The target is a peptidoglycan binding-like domain-containing protein from Streptomyces.

Target sequence: MNPCDDYSAVATTAGTAWLPVCSGTDTSCELRRGHRSPGVLALQVSLNQCYGQGILEDGDFGPVTERALKRAQAAAGTTVDGVYGPYTRDAMLHAGTWGDERLRYDGPGGK

Starting antibody Fv, with heavy (HC) and light (LC) chains each numbered sequentially: VH: QVQLVQSGAEVKKPGASVKVSCKASGYTFTRSWIHWVRQAPGQGLEWMGYIYPGFGTTKYNEKFKGKATMTSDTSASTAYMELSSLRSDDTAVYYCARKTFSVNGLDYWGQGTTVTVSS VL: DIVMTQSPSTLSASVGDRVTITCKASQSIDDRLAWYQQKPGKAPKLLISDASTLQSGVPSRFSGSGSGTEFTLTISSLQPDDFATYFCQQLFTGPRTFGQGTKLEIK

Backbone model:
């Protein structure tokens, strides 16, 4: 699966969310320990806004981001592996483009 | 040619506020961080915080929480830092600097803005 | 907060000398370290990112090495333009703290 090398404003039923993407707008991508990209930044923003993780938003997927993702995966009721992919995308809340919105992804390939 | 151009020097009395601007050009303003760094006279560099204009999100060095407010205007490609309740020990040169995703370092710096606080 | 400690605080050297400046972190920062040069009245200039990556336009006599807690900046043959103050900075976690600086003076 391709790394999420970017982010995009992605429409959901409840509003527009910042999601990690690859190849322009493809939300079927992954992020894991060692990745460094705008996609990682979008994930970190969602971890802070939606899951209160208080991590740096630096676009660098280090040990701190991995632990924060595991906590969010546990809270979202999905596999706790510290790897962001389509299952985690569907299970977690994402930061919206307006204010402090917290939005579930329900687009292509999701629930 | 990336460029960060800051507003001019300011002389203020204690208790006043000041807003320093940092106008960016030559790159996509919304897809890089702007960091703020201060240097008191004869002293080293002190990191104050950053803003990511694409999201409007900020992080502050705890020392400057409540003193500094970092904002941006994406339509003007300009970052701002406001310092409130100025004291004489806020006298320093204040820099803005760019951080990108690919470089662990601040690769371009503004020329600096001298803020002098005196009674 | 991660404390960055530079040594020496002041270094006197002659043109042509090989100069080494050390930066120590209070905990591991992997390779998330930058080196800057600052001349009086000027903004800092990024020399080295990611501990060892030379920035575009920086002379090849500058090099950086290290990982974890100990890092060095080396100038292989000192030139007149190199007399300045040098700072390290960590970009690993928390406040992006700087070292206290090393002033490189002509002997």
């Amino acid at each position: 699966m391709n790394p999420c090398d970017d982010y995009s404003a992605v429409a959901t039923t409840a509003g527009t969310a910042w999601l990690p993407v690859c190849s322009g707008t493809d939300t079927s991508c992954e992020l894991r320990r060692g990745h460094r990209s705008p996609g990682v930044l979008a994930l970190q923003v969602s971890l802070n806004q939606c899951y209160g993780q208080g991590i740096l938003e630096d676009g660098d997927f280090g040990p701190v981001t991995e632990r924060a993702l595991k906590r969010a995966q546990a809270a979202a009721g999905t596999t706790v592996d510290g790897v962001y992919g389509p299952y985690t995308r569907d299970a977690m809340l994402h930061a919206g483009t307006w204010g402090d919105e917290r939005l579930r992804y329900d687009g292509p390939g999701g629930k | 040619q990336v460029q960060l151009v800051q507003s001019g020097a300011e002389v203020k009395k204690p208790g006043a506020s000041v807003k320093v601007s940092c106008k960016a050009s030559g790159y996509t303003f919304t897809r890089s961080w702007i960091h703020w760094v201060r240097q008191a006279p004869g002293q080293g560099l002190e990191w104050m915080g950053y803003i990511y204009p694409g999201f409007g999100t900020t992080k502050y060095n705890e020392k400057f929480k409540g003193k500094a407010t970092m904002t941006s205007d994406t339509s003007a490609s300009t970052a701002y830092m406001e310092l409130s309740s100025l004291r004489s020990d806020d006298t320093a040169v204040y820099y803005c600097a760019r951080k990108t995703f690919s470089v662990n370092g601040l690769d371009y710096w503004g020329q600096g803005t001298t803020v002098t606080v005196s009674s | 907060d991660i404390v960055m400690t530079q040594s020496p605080s002041t270094l006197s050297a002659s043109v042509g000398d090989r100069v080494t400046i050390t930066c120590k972190a209070s905990q591991s920062i992997d390779d998330r370290l930058a080196w800057y040069q600052q001349k009086p009245g000027k903004a800092p200039k990024l020399l080295i990112s990611d501990a060892s990556t030379l920035q575009s336009g920086v002379p090849s006599r500058f090099s950086g090495s290290g990982s974890g807690t100990e890092f060095t900046l080396t100038i292989s043959s000192l030139q007149p333009d190199d007399f300045a103050t040098y700072f390290c900075q960590q970009l690993f976690t928390g406040p992006r703290t700087f070292g206290q600086g090393t002033k490189l003076e002509i002997k």

All structures and binding effects described here are computed predictions, not experimental measurements.

The first mutant is LC R32→L, in CDR-L1, where the arginine forms a salt bridge with target D60 but also lies near the like charge of target R36. The mutation is predicted to be strongly deleterious, and the starting design remains the running best. The mutant cannot be placed reliably on the target, so its contacts are unknown. The salt bridge is probably worth more than any relief from charge repulsion.

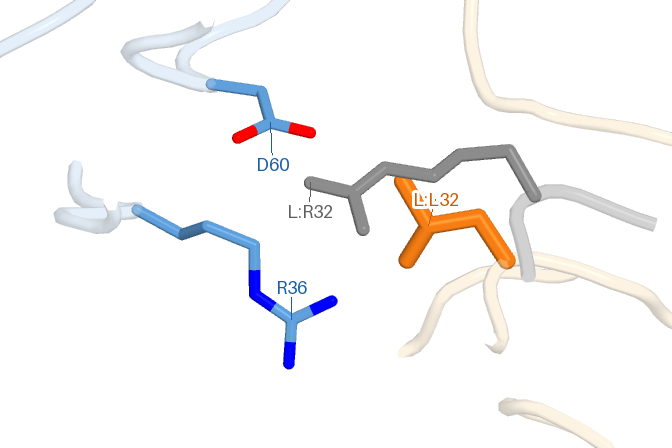
LC R32→L beside target R36 and D60, with the old side chain in gray, the new one in orange and target residues in blue. Only one of the repeated predictions is pictured each time, with dashes for its possible hydrogen bonds; the discussion ignores those that don't recur across predictions.

HC F101→V shrinks a CDR-H3 side chain that rests against target S37, P38, L41 and G59. The calculation strongly disfavors it. No dependable binding geometry emerges, but a likely explanation is that valine, though hydrophobic, is too short to cover the same patch as the ring.

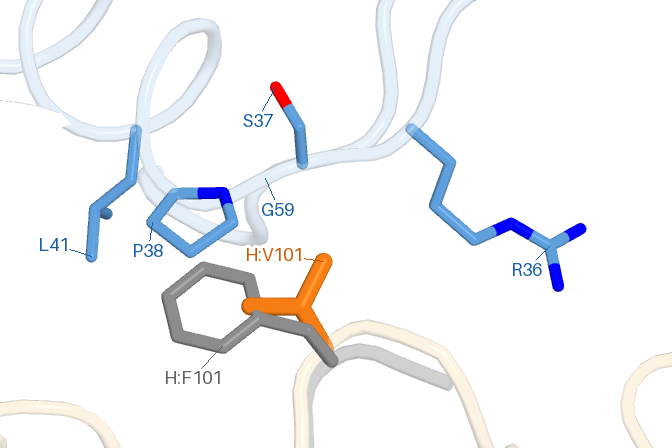
HC F101→V with target R36, S37, P38, L41 and G59.

In CDR-L3, LC L91→S replaces a leucine that has no persistent contact with the target. This is predicted to be highly beneficial, and the mutant becomes the running best. Serine only grazes target D58, while HC Y50 gains packing against target E57. These small changes hardly explain so large an effect, though removing bulk may let neighboring residues settle more comfortably.

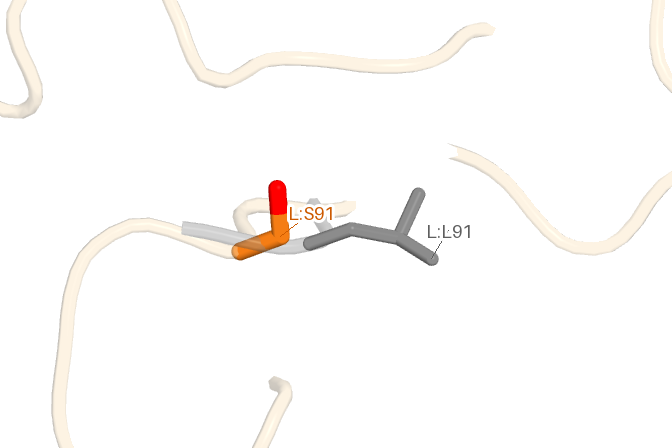
LC L91→S, with no target residue near enough to be drawn.

With LC S91 in place, HC F101→S puts a small polar group where the ring covers target S37, P38, L41 and G59. The change is predicted to destabilize the complex greatly. Serine still meets S37 and G59 but loses P38 and L41, and a new hydrogen bond from HC N104 to target D60 does not compensate. As with valine, the problem appears to be poor coverage of a nonpolar surface.

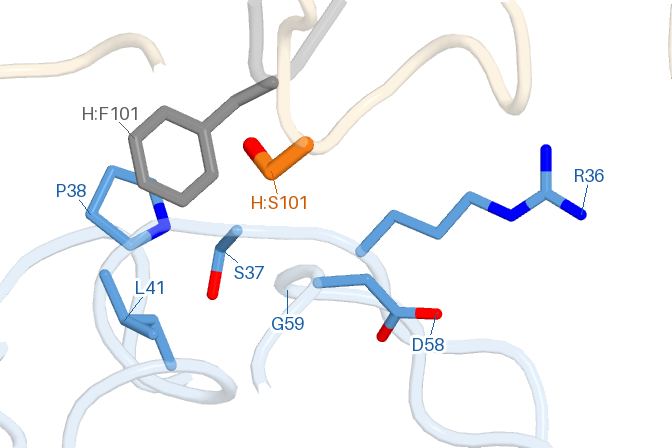
HC F101→S with target R36, S37, P38, L41, D58 and G59.

HC Y50→I alters a CDR-H2 tyrosine that lies against target E57 and hydrogen-bonds to its backbone. It is predicted to be very harmful. Isoleucine contacts target L56 instead, and HC W33 picks up target G59. The added packing seems a poor exchange for the hydrogen bond, which an aliphatic side chain cannot make.

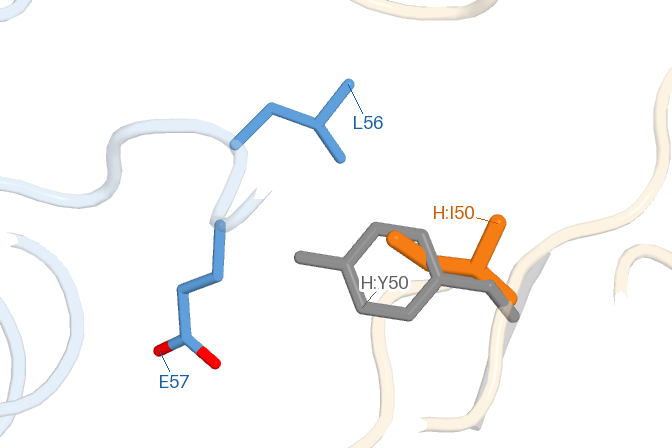
HC Y50→I next to target L56 and E57.

The next mutation is HC W33→F, in CDR-H1. The tryptophan touches target L41, E57 and D58 and donates a hydrogen bond to the E57 backbone. Phenylalanine is strongly disfavored by the calculation. It touches the same residues but lacks the indole NH, which suggests, as at HC Y50, that bonding to this stretch of target backbone matters.

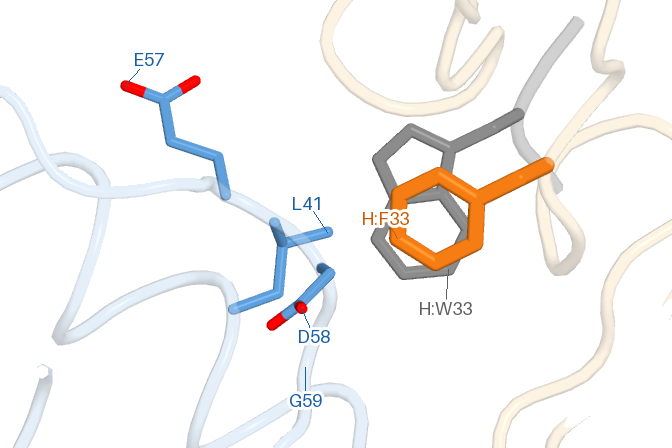
HC W33→F among target L41, E57, D58 and G59.

HC F101→Y adds a hydroxyl to the ring that sits on target S37, P38, L41 and G59. The predicted effect is deleterious, though less so than with valine or serine. Tyrosine keeps the same partners, so the contacts do not explain the loss. One possibility is that the hydroxyl sheds water without finding a hydrogen bond in return.

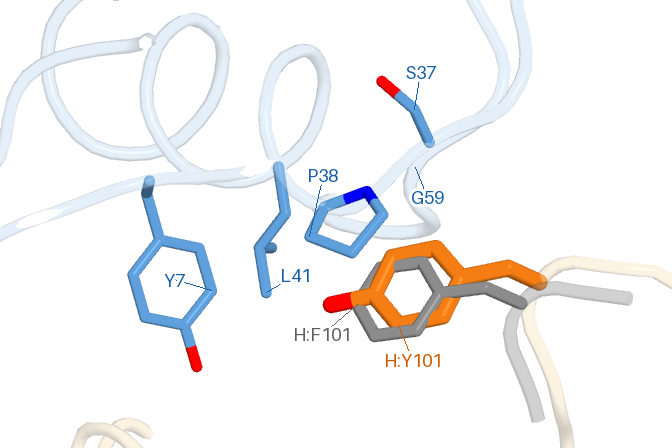
HC F101→Y with target Y7, S37, P38, L41 and G59.

LC T93→I changes a CDR-L3 threonine that only brushes target V64. The mutation is predicted to be helpful and joins LC S91 in the running best. Isoleucine now packs against V64, on a target helix. It retains threonine's β-branched shape while offering more nonpolar surface, which plausibly makes it a better partner for valine.

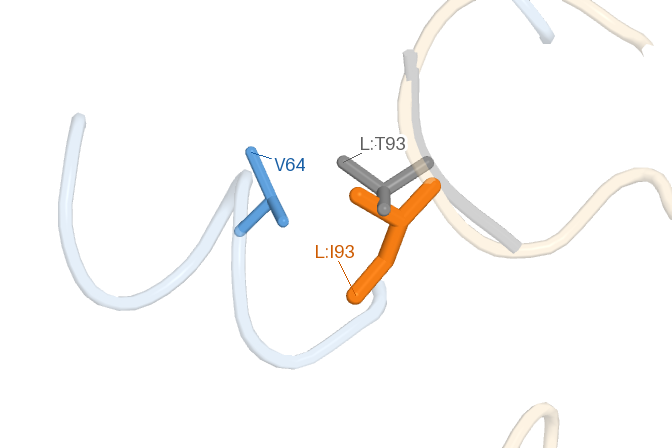
LC T93→I beside target V64.

One position earlier, LC F92→Y modifies a ring that leans on target P63. The substitution is predicted to be neutral and is not carried forward. Tyrosine leans on the same proline, suggesting that the ring supplies the contact and the hydroxyl matters little here.

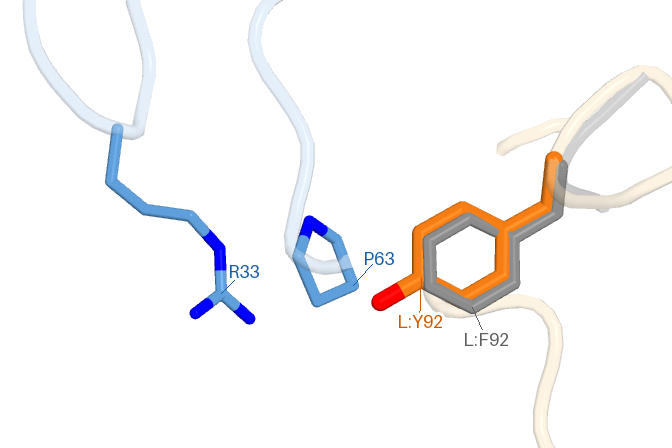
LC F92→Y near target R33 and P63.

LC G94→Q adds a side chain to a CDR-L3 position that makes only glancing contact with target L56. It is predicted to be harmless but no improvement, so glycine stays. Glutamine packs against L56 and hydrogen-bonds to the backbone of target G54, while HC K99 bonds to the target D58 backbone and LC F92 reaches target V64. Against this, HC T57 loses target E57, HC K59 loses target L56, and LC R96 loses its salt bridge with target D58. Gains and losses may simply cancel.

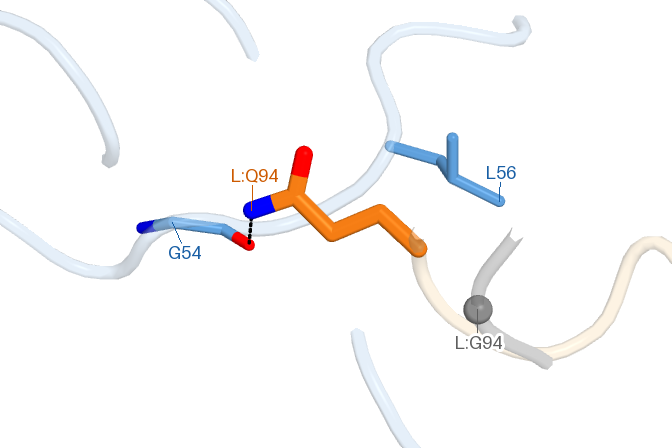
LC G94→Q alongside target G54 and L56.

In CDR-H2, HC F55→W enlarges a ring nestled among target Y7, W18, L41 and V45. The calculation disfavors this mutant. Tryptophan adds a hydrogen bond to Y7 and reaches target A42, but gives up L41. Nearby, HC T57 and K59 lose their links to target E57, and K59 also leaves target L56. The larger ring may fit only by shifting the rest of its loop.

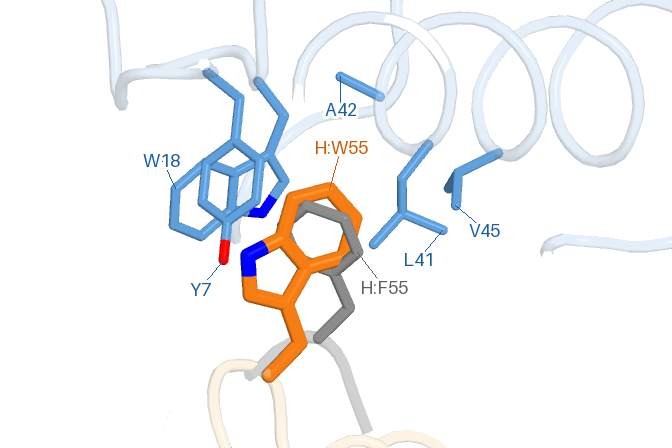
HC F55→W among target Y7, W18, L41, A42 and V45.

HC R31→S shortens a CDR-H1 arginine that forms a salt bridge with target D6 and both packs against and hydrogen-bonds to target Y7. A large destabilization of the complex is predicted. Serine holds no lasting contact with the target. HC F55, HC K99 and LC F92 gain contacts elsewhere, but these apparently cannot replace the arginine's charge and reach.

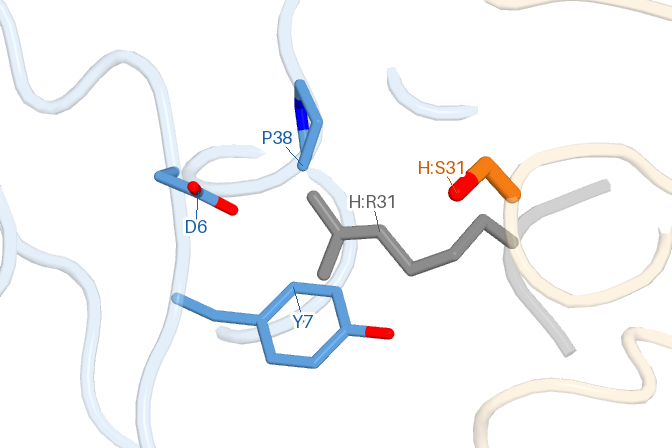
HC R31→S with target D6, Y7 and P38.

HC R31→L offers a hydrophobic side chain in place of the same arginine, the partner of target D6 and Y7. This too is predicted to be very harmful. Leucine merely skims Y7 and cannot pair with D6. HC T57 and K59 also lose contacts, while HC K99, HC N104 and LC F92 gain some. Nonpolar bulk alone seems ill suited to a site beside an aspartate.

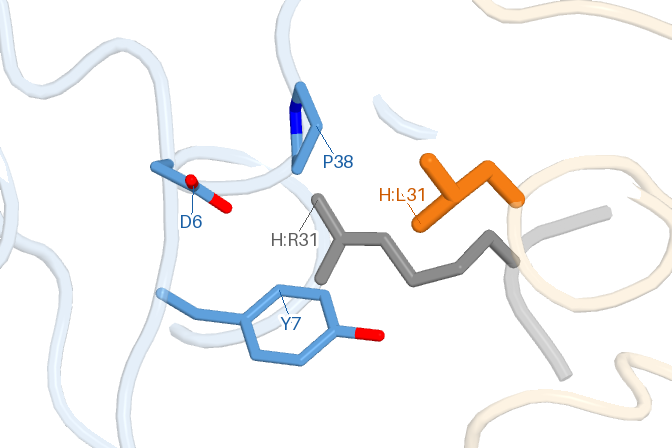
HC R31→L with target D6, Y7 and P38.

With HC R31→Y, a polar aromatic residue takes the arginine's place against target D6 and Y7. The mutation is predicted to be deleterious, but less severely than serine or leucine. Tyrosine hydrogen-bonds to D6 and lies against target Y7 and P38, while HC K59 loses its salt bridge with target E57. Together, the substitutions suggest that a polar contact with D6 helps and a charged one helps most.

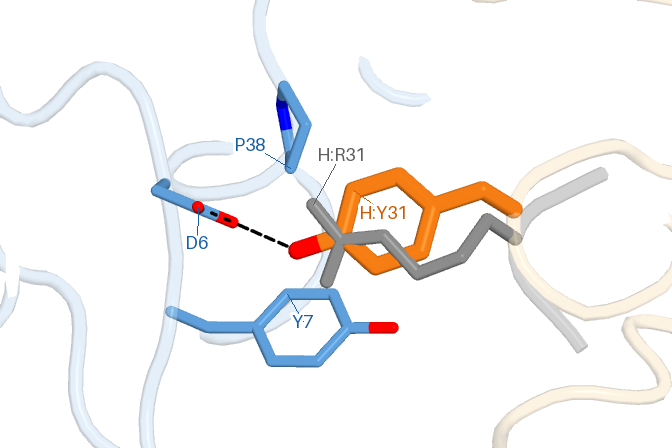
HC R31→Y with target D6, Y7 and P38.

HC F101→Y returns, now in a running best that includes LC I93, with the phenylalanine still covering target S37, P38, L41 and G59. Again the calculation disfavors it. The ring's partners are unchanged; elsewhere, HC K99 and LC F92 gain contacts and HC K59 lets go of target L56 and E57. A penalty in both backgrounds points to the hydroxyl itself, although the local contacts do not show why.

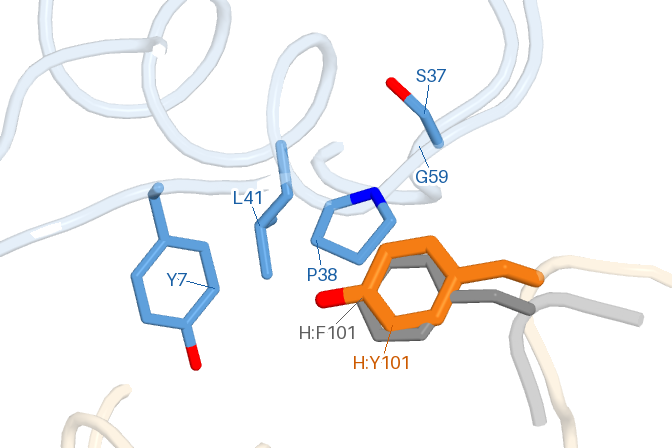
HC F101→Y in the LC I93 background, with target Y7, S37, P38, L41 and G59.

LC R96→L replaces a CDR-L3 arginine that touches target L56 and forms a salt bridge with target D58. It is predicted to stabilize the complex and is added to the running best. Leucine keeps the L56 contact, HC K59 and K99 bond to the backbones of target G54 and D58 respectively, and LC F92 reaches target V64. The D58 salt bridge goes, as do the links from HC T57 and K59 to target E57. Perhaps burying the arginine costs more than its salt bridge repays. The HC K99 and LC F92 contacts also appear in disfavored mutants, so they are unlikely to be the whole explanation.

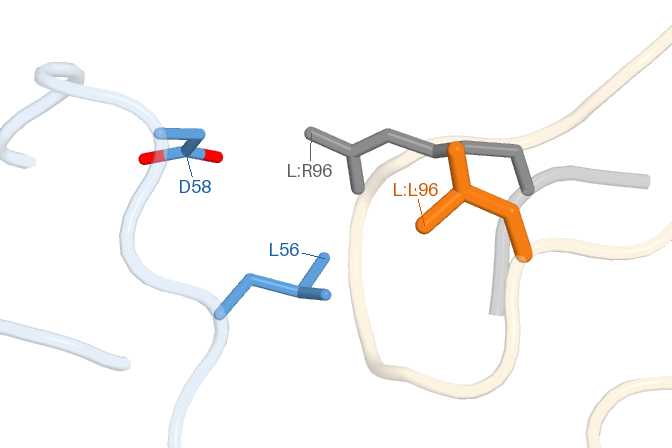
LC R96→L near target L56 and D58.

LC G94→W places a large aromatic group where glycine lightly touches target L56. The result is predicted to be strongly deleterious. Tryptophan does pack against L56, so the contacts alone do not account for the penalty. Since glutamine is tolerated in the earlier background, the indole's rigid bulk is a likelier cause than a strict need for glycine.

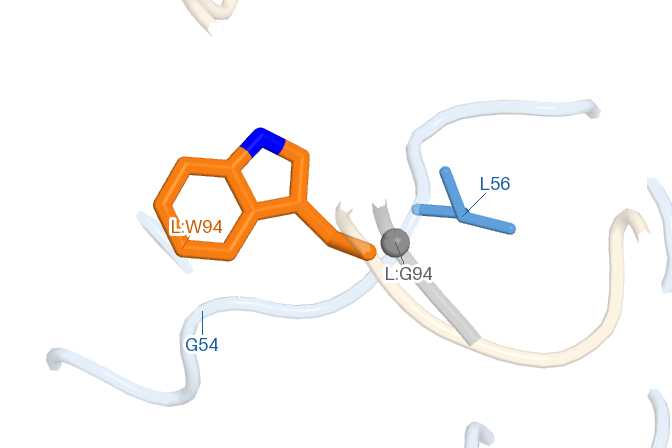
LC G94→W alongside target G54 and L56.

The best design overall carries LC L91→S, T93→I and R96→L, and the calculation strongly favors it over the start.

Final sequence: VH: QVQLVQSGAEVKKPGASVKVSCKASGYTFTRSWIHWVRQAPGQGLEWMGYIYPGFGTTKYNEKFKGKATMTSDTSASTAYMELSSLRSDDTAVYYCARKTFSVNGLDYWGQGTTVTVSS VL: DIVMTQSPSTLSASVGDRVTITCKASQSIDDRLAWYQQKPGKAPKLLISDASTLQSGVPSRFSGSGSGTEFTLTISSLQPDDFATYFCQQSFIGPLTFGQGTKLEIK

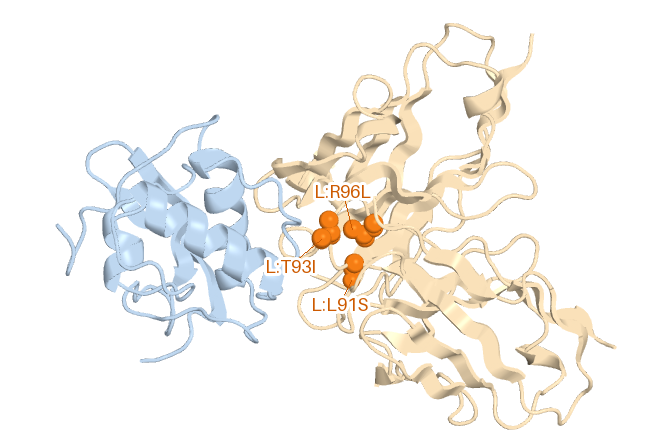
The final complex, with the target in pale blue, the binder in pale orange and side chains that differ from the start as orange spheres.

Against this target, the predictions favor an aromatic heavy-chain core. HC W33 and Y50 supply rings that can also hydrogen-bond to the backbone of target E57. HC F55 and F101 cover the nonpolar surface around target L41, where phenylalanine is preferred to every replacement tried. Around this core, arginines at HC 31 and LC 32 pair with target D6 and D60.

In CDR-L3, the predictions favor a small serine at LC 91, isoleucine at LC 93 against target V64, and leucine at LC 96 against target L56, even at the price of a salt bridge. LC 92 accepts phenylalanine or tyrosine, and LC 94 glycine or glutamine. The changes to avoid are removing the charges that face target D6 and D60, giving up the hydrogen bonds to the target E57 backbone, shrinking HC F101 or adding a hydroxyl to it, and placing tryptophan at HC 55 or LC 94.